# Varying a nanobody at the surface of an acyl-CoA thioester hydrolase

The starting design is a 117-residue nanobody directed at an acyl-CoA thioester hydrolase from Opitutae.

Target sequence: MIRSETDIRVRYAETDAMGFVHHANYLIWFELARIEMLDALDMPYQKMEEQGYLLPVLKAELNYKQAAYFDDRLKVFCYVKEKPKVRIVIEYEVFRGATMLCSGSTEHAFINREGQPVRPVKSVMESFAQAIDSN

Starting design: QVQLVESGGGLVQAGDSLRLSCAASGRTSDLSALGWFRQAPGKERERVASIILDLDLIDYADSVKGRFTISRDNAKRTLYLQMNTLKPEDTAVYYCAANNPSNRLYWGQGTQVTVSS

Predicted structure:
Amino acid sequence: MIRSETDIRVRYAETDAMGFVHHANYLIWFELARIEMLDALDMPYQKMEEQGYLLPVLKAELNYKQAAYFDDRLKVFCYVKEKPKVRIVIEYEVFRGATMLCSGSTEHAFINREGQPVRPVKSVMESFAQAIDSN
Amino acid sequence: QVQLVESGGGLVQAGDSLRLSCAASGRTSDLSALGWFRQAPGKERERVASIILDLDLIDYADSVKGRFTISRDNAKRTLYLQMNTLKPEDTAVYYCAANNPSNRLYWGQGTQVTVSS
Repeated sequence: MIRSETDIRVRYAETDAMGFVHHANYLIWFELARIEMLDALDMPYQKMEEQGYLLPVLKAELNYKQAAYFDDRLKVFCYVKEKPKVRIVIEYEVFRGATMLCSGSTEHAFINREGQPVRPVKSVMESFAQAIDSN
Repeated sequence: QVQLVESGGGLVQAGDSLRLSCAASGRTSDLSALGWFRQAPGKERERVASIILDLDLIDYADSVKGRFTISRDNAKRTLYLQMNTLKPEDTAVYYCAANNPSNRLYWGQGTQVTVSS
């Protein structure tokens, strides 16, 4: 499987007046982790767009377990366990030390410039498959 | 437009239990979070326990985990803090707090809790 890790330091702008992180910011942290994972695979969003693909989010699921607060030092883990087809499922975990704050997933489509669902080109599929098989 | 009034404070001995109440009035139907904070003399106000209402998440400061329980009764519009196994370190003014979706924070006037050894 593909596994990636991103460090987050919670900022004031992410918190409310009682000091806890608003739940919508977890999706922003998932996006950051996903972008970093794709960069590490040498498949950044810009490169996919140049090859004629967009990767919109179709569905997001989040399970909130504990609150985060300003200046918390978090790790966001990003996993791809199954080889993609027309769709890719990415899983996430958010930790403060050993404590899990949130788990979740996003489902994405590969679409062409006309907005139609497509299988990505063979090179993109092979990059994901090789990365999943090598770990 | 939210008024909060705490009650239930007092002087107790170490090891005792105490239950704080916070009566809420005004526009309480769209609050985003409720919580208890405390401030000991010469210290900054600190979070004790909170409820994130639309997620039904409850969070506690490490110093009170396993001893304190936050709860609420929607019909009575009341927030509670059950404080068990009290320690002298728990001596503080306890404040009820509520936040709304526009990020407006409301405070009660506070209730004194004093724990003697």

Every structure and binding effect described here is a computed prediction, not a measurement. Residues are numbered sequentially along each chain, without an antibody numbering scheme.

The binder sits over a target loop running from Asp16 to His22. Its Ala33, Phe37, Asn99 and Leu105 surround target Met18, while its Ile52 meets target Phe20. Binder Asn99 and Asn103 hydrogen-bond to target Asp16 and the Ala17 backbone, respectively. Alongside, CDR2 reaches target His23 and Tyr64 through Gln66, and binder Arg47 and Asp59 hydrogen-bond to target Tyr69.

Each step changes the working design, meaning the best so far, and is judged against it.

## Step 1: L55M

Binder Leu55, in CDR2, rests against target His23 and Tyr64. If L55M is introduced, predicted binding improves greatly. Methionine keeps those contacts and adds target Tyr26, while binder Asp54 settles against His23. The longer, flexible side chain probably reaches farther among the aromatic rings than branched leucine can. L55M enters the working design.

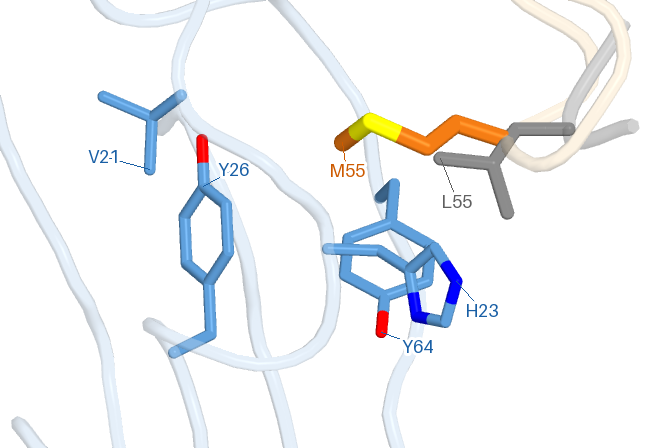
L55M beside target His23, Tyr26 and Tyr64, with the old side chain gray, the new one orange and target residues blue. Only one of the repeated predictions is pictured each time, with dashes for its possible hydrogen bonds; the text follows the consensus of the predictions, so the two can differ.

## Step 2: G35V/N103S

Binder Gly35, in CDR1, grazes target Met18, and Asn103, in CDR3, contacts target Asp16 and Ala17. When G35V/N103S is introduced, the modelled complex is weaker, and the pair is dropped.

Valine reaches target Met18 and Phe20, and binder Arg47 gains a hydrogen bond to the Met18 backbone, but binder Ala33 and Phe37 lose hold of Met18. The shorter serine forfeits the hydrogen bond to Ala17. Either change could be responsible.

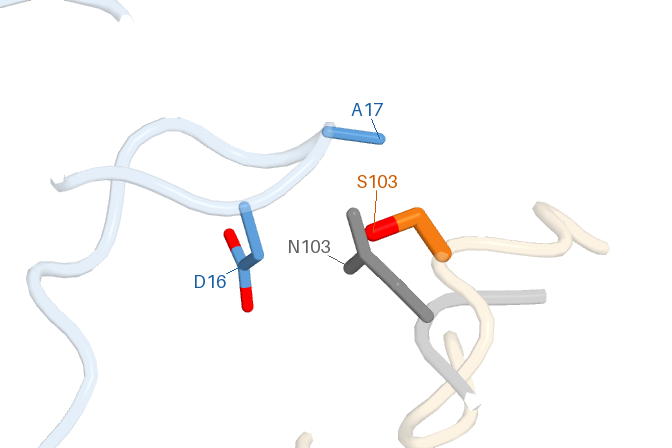
N103S with target Asp16 and Ala17.

## Step 3: A33T/I52Y

Binder Ala33, in CDR1, touches target Met18, and Ile52, in CDR2, touches target Phe20. The predicted effect of A33T/I52Y is strongly unfavorable, so neither change is kept. The variant cannot be placed reliably on the target. Both replacements are larger and may crowd the loop.

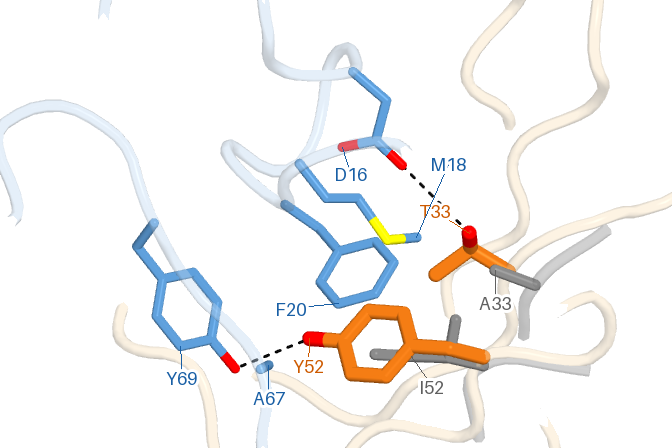
A33T/I52Y with target Asp16, Met18 and Phe20.

## Step 4: G35A/D54Q/L57Y

Binder Gly35 skims target Met18. In CDR2, Asp54 meets target His23 and Leu57 lies along target Tyr64, Lys65 and Gln66. According to the model, binding after G35A/D54Q/L57Y falls sharply, and the working design stands. No dependable pose emerges. Tyrosine may be too bulky for leucine's place, but its effect cannot be separated from the others.

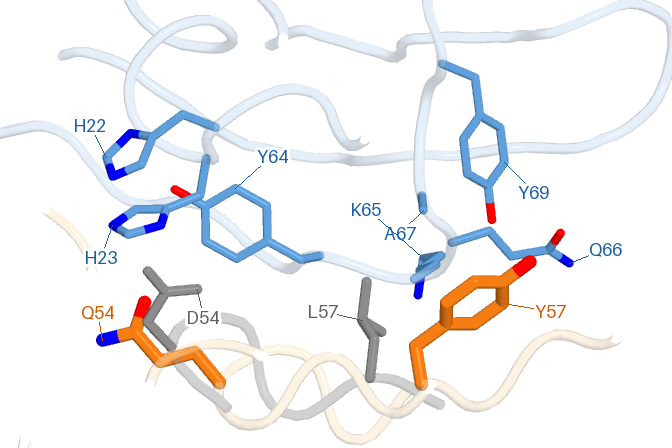
D54Q/L57Y with target His23, Tyr64, Lys65 and Gln66.

## Step 5: G35F/D54N/L57G

The same binder residues, facing target Met18, His23 and the Tyr64 stretch, receive different replacements. If G35F/D54N/L57G is introduced, binding is expected to weaken greatly, and the set is discarded. The binder's placement is uncertain. Glycine removes a nonpolar contact surface, while phenylalanine demands room where there was no side chain; either could hurt.

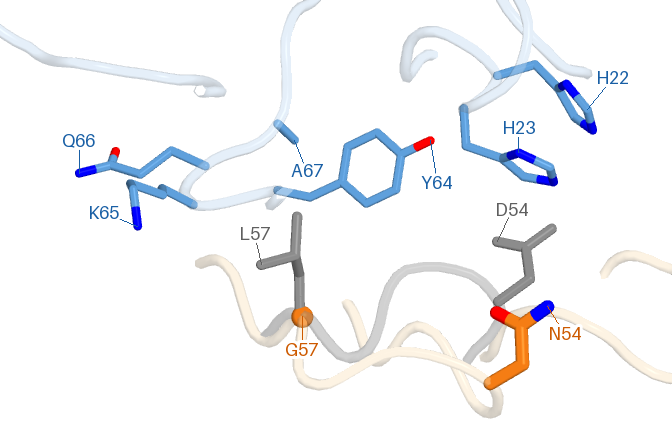
D54N/L57G, overlaid on the earlier design's pose, with target His23, Tyr64, Lys65 and Gln66.

## Step 6: S50V

Binder Ser50, in CDR2, has only a glancing contact with target Met18. When S50V is introduced, the predicted complex is about as tight as before, so serine stays. Valine merely brushes target Met18 and Tyr69, apparently adding too little nonpolar contact to matter.

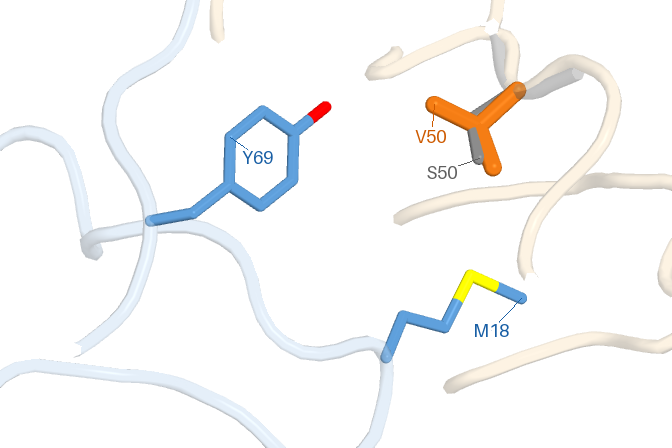
S50V with target Met18 and Tyr69.

## Step 7: A97W

Binder Ala97, at the base of CDR3, lies at the edge of target Met18. The computed effect of A97W is strongly unfavorable, and alanine is retained. Tryptophan presses against Met18, but binder Ala33 and Asn99 lose their contacts with it. The large ring probably disrupts a pocket that already fits the methionine.

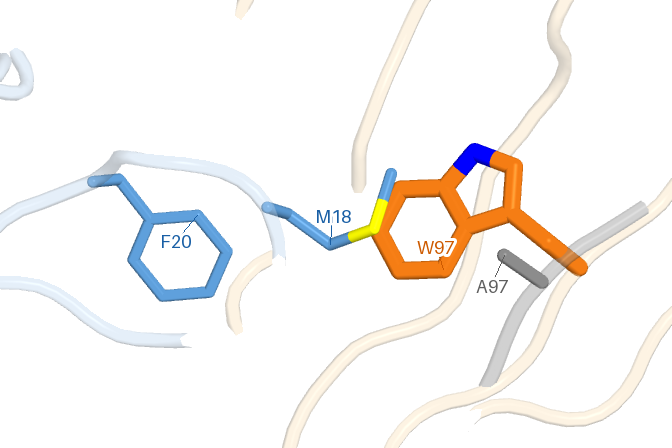
A97W with target Met18 and Phe20.

## Step 8: P101R/S102D

Binder Pro101 and Ser102, in CDR3, make no lasting contact with the target. In the model, binding after P101R/S102D moves upward, and both changes are carried forward.

The new residues also stay clear of the target, and binder Asn99 loses its hydrogen bond to target Asp16, so the contacts do not explain the gain. An altered preference in loop shape is one possibility.

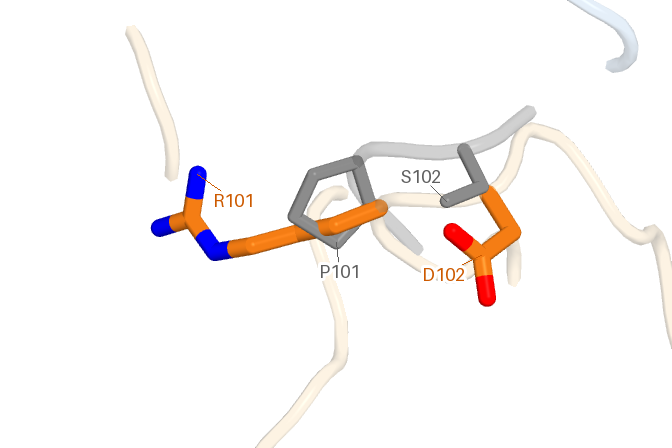
P101R/S102D, with no target residue near enough to be drawn.

## Step 9: G35R/L57Y

Binder Gly35 borders target Met18, and Leu57 covers target Tyr64 through Gln66. If G35R/L57Y is introduced, predicted binding weakens greatly, and both are set aside. The model finds no convincing arrangement. Arginine may force bulk and charge into a nonpolar space, although L57Y, shared with step 4, could also be the cause.

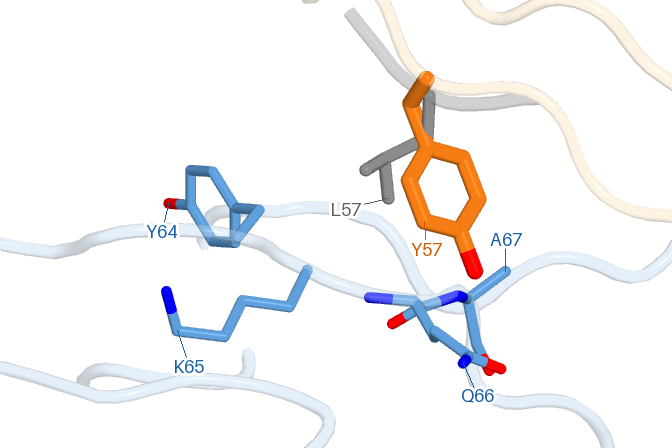
L57Y, overlaid on the earlier design's pose, with target Tyr64, Lys65 and Gln66.

## Step 10: S50T/D54R/L105D

In the current working design, Ser50 contacts target Phe20, Asp54 grazes target His23, and Leu105, in CDR3, covers target Ala17 and Met18. When S50T/D54R/L105D is introduced, the modelled complex is much weaker, and nothing is kept. Its geometry is unresolved. Burying aspartate against nonpolar residues is a plausible cost, though it is not isolated here.

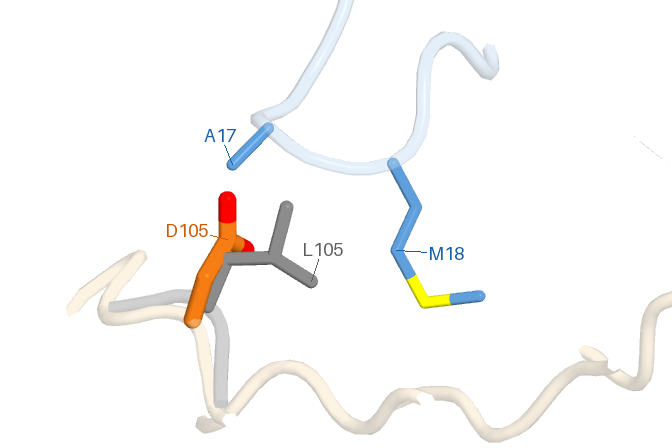
L105D, overlaid on the earlier design's pose, with target Ala17 and Met18.

## Step 11: I52Y

Binder Ile52, which leans on target Phe20, now changes alone. The predicted effect of I52Y is unfavorable, so isoleucine remains.

Tyrosine still meets Phe20, and binder Met55 now does too, but binder Ser50 and Asp59 lose that ring and Met55 leaves target Tyr26. The extra bulk seems to unsettle its neighbors, which may also account for part of the loss in step 3.

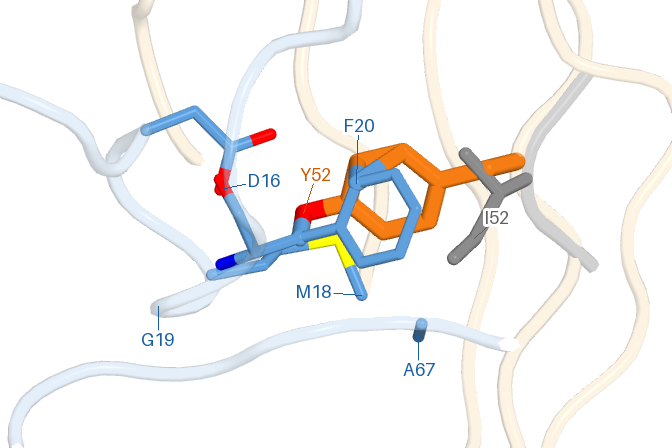
I52Y with target Met18, Gly19 and Phe20.

## Step 12: A33E/N99L

Binder Ala33 and Asn99 both flank target Met18. By the model's estimate, binding after A33E/N99L moves neither up nor down, and the pair is not adopted. Leucine spreads across target Asp16, Ala17 and Met18. Glutamate keeps the Met18 contact but brings its negative charge near Asp16. Added packing and repulsion may cancel, or both may be minor.

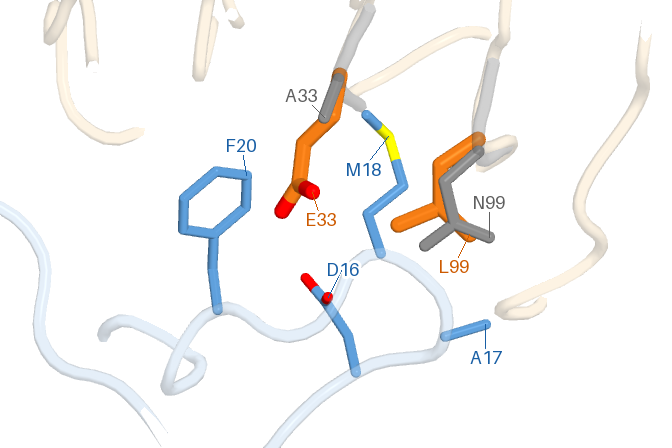
A33E/N99L with target Asp16, Ala17 and Met18.

## Step 13: L31D/M55L

Binder Leu31, in CDR1, has no stable target contact, while Met55 meets target His23, Tyr26 and Tyr64. If L31D/M55L is introduced, predicted binding drops steeply, and the working design is unchanged.

Asp31 stays off the target, and Leu55 falls short of Tyr26. Binder Asp59 loses target Phe20, although binder Ala33 gains it and Asn99 regains its bond to target Asp16. Step 1 points to the loss of methionine as the likely cause, though L31D may contribute.

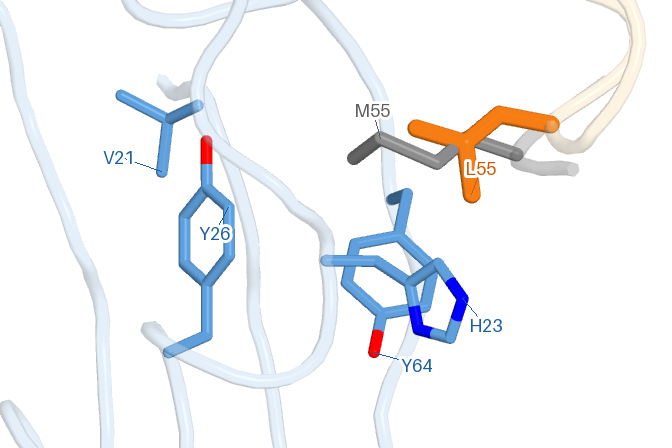
M55L with target His23, Tyr26 and Tyr64.

## Step 14: A33E/S50V/D54E

Binder Ala33 touches target Met18, Ser50 touches target Phe20, and Asp54 just reaches target His23. When A33E/S50V/D54E is introduced, the predicted complex is tighter, and all three changes join the working design.

Valine spans Met18 and Phe20, and the longer Glu54 rests more fully against His23. Glu33 holds Met18 despite lying near negatively charged target Asp16. Closer packing may explain the gain, but no single change earns the credit: S50V alone was neutral in an earlier background.

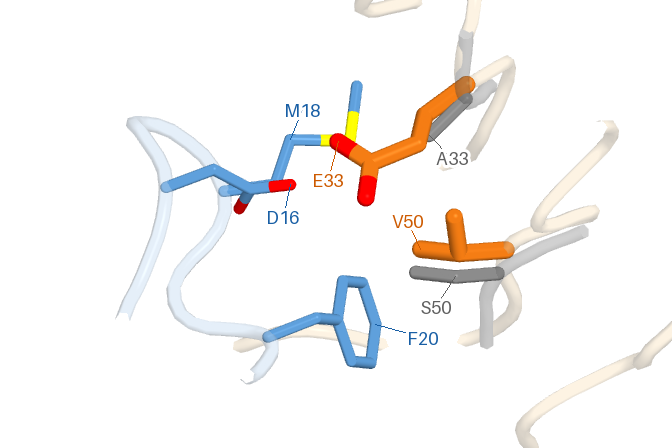
A33E/S50V with target Asp16, Met18 and Phe20.

## Step 15: E33A/I52R/D102A

Binder Glu33 lies by target Asp16 and Met18, Ile52 contacts target Phe20, and Asp102 is off the interface. The computed effect of E33A/I52R/D102A is strongly unfavorable, and the set is rejected.

Ala33 keeps Met18, and Ala102 makes no steady contact. Arginine retains Phe20 and hydrogen-bonds to the target Val21 backbone, but binder Val50 loses Met18 and Met55 loses target Tyr26. As in step 11, a larger residue at 52 may disturb the surrounding packing.

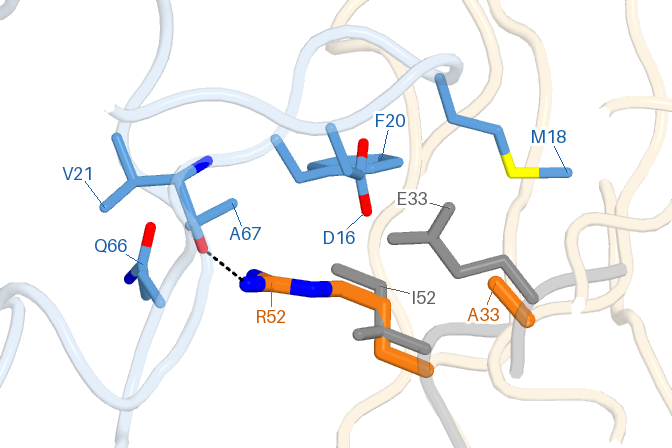
E33A/I52R with target Asp16, Met18, Phe20 and Val21.

## Step 16: L57E/D59A/L105D

Binder Leu57 lines target Tyr64 through Gln66, and Leu105 covers target Ala17 and Met18. Binder Asp59, in CDR2, touches target Phe20 and hydrogen-bonds to target Tyr69. Per the model, binding after L57E/D59A/L105D falls sharply, and none is kept. No trustworthy pose results. Trading both leucines for acids while removing a hydrogen-bonding group probably costs too much of the interface.

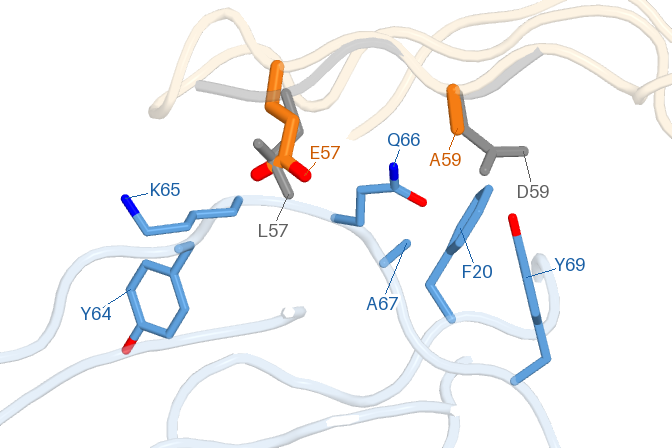
L57E/D59A, overlaid on the earlier design's pose, with target Phe20, Tyr64, Lys65, Gln66 and Tyr69.

## The resulting design

The best design comes from step 14 and carries A33E/S50V/D54E/L55M/P101R/S102D. It is predicted to bind far better than the start, with moderate confidence in the modelled interface.

Final design: QVQLVESGGGLVQAGDSLRLSCAASGRTSDLSELGWFRQAPGKERERVAVIILEMDLIDYADSVKGRFTISRDNAKRTLYLQMNTLKPEDTAVYYCAANNRDNRLYWGQGTQVTVSS

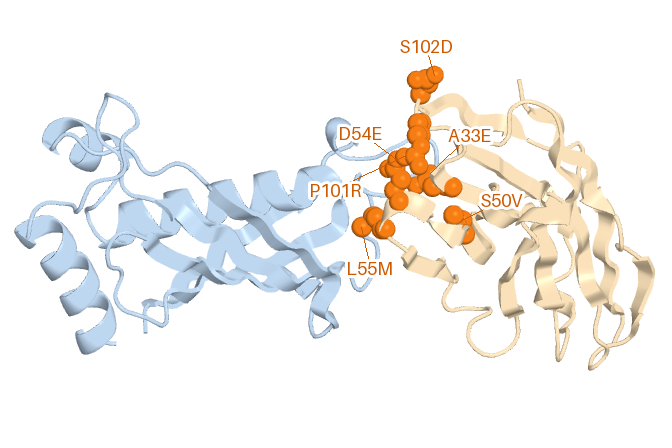
The final complex, with the target pale blue, the binder pale orange and side chains that differ from the start as orange spheres.

## What this target wants from a binder

The predictions favor a close, largely nonpolar fit around target Met18 and Phe20, supplied by binder Phe37, Val50, Ile52 and Leu105. The clearest preference is for flexible methionine at binder position 55, reaching target His23, Tyr26 and Tyr64. Beside it, Glu54 meets His23 and Leu57 covers the Tyr64 stretch.

The favored design also keeps hydrogen bonds from binder Arg47 and Asn103 to the target loop's backbone, and from binder Asp59 to target Tyr69. Binder Glu33 is tolerated near target Asp16, and the Arg101/Asp102 pair helps without steady contact.

The predictions argue against tryptophan at binder position 97 and bulky residues at 52, where new contacts come at the expense of existing ones. They also favor keeping Gly35, Leu57 and Leu105, though less certainly, since those residues were only replaced alongside others.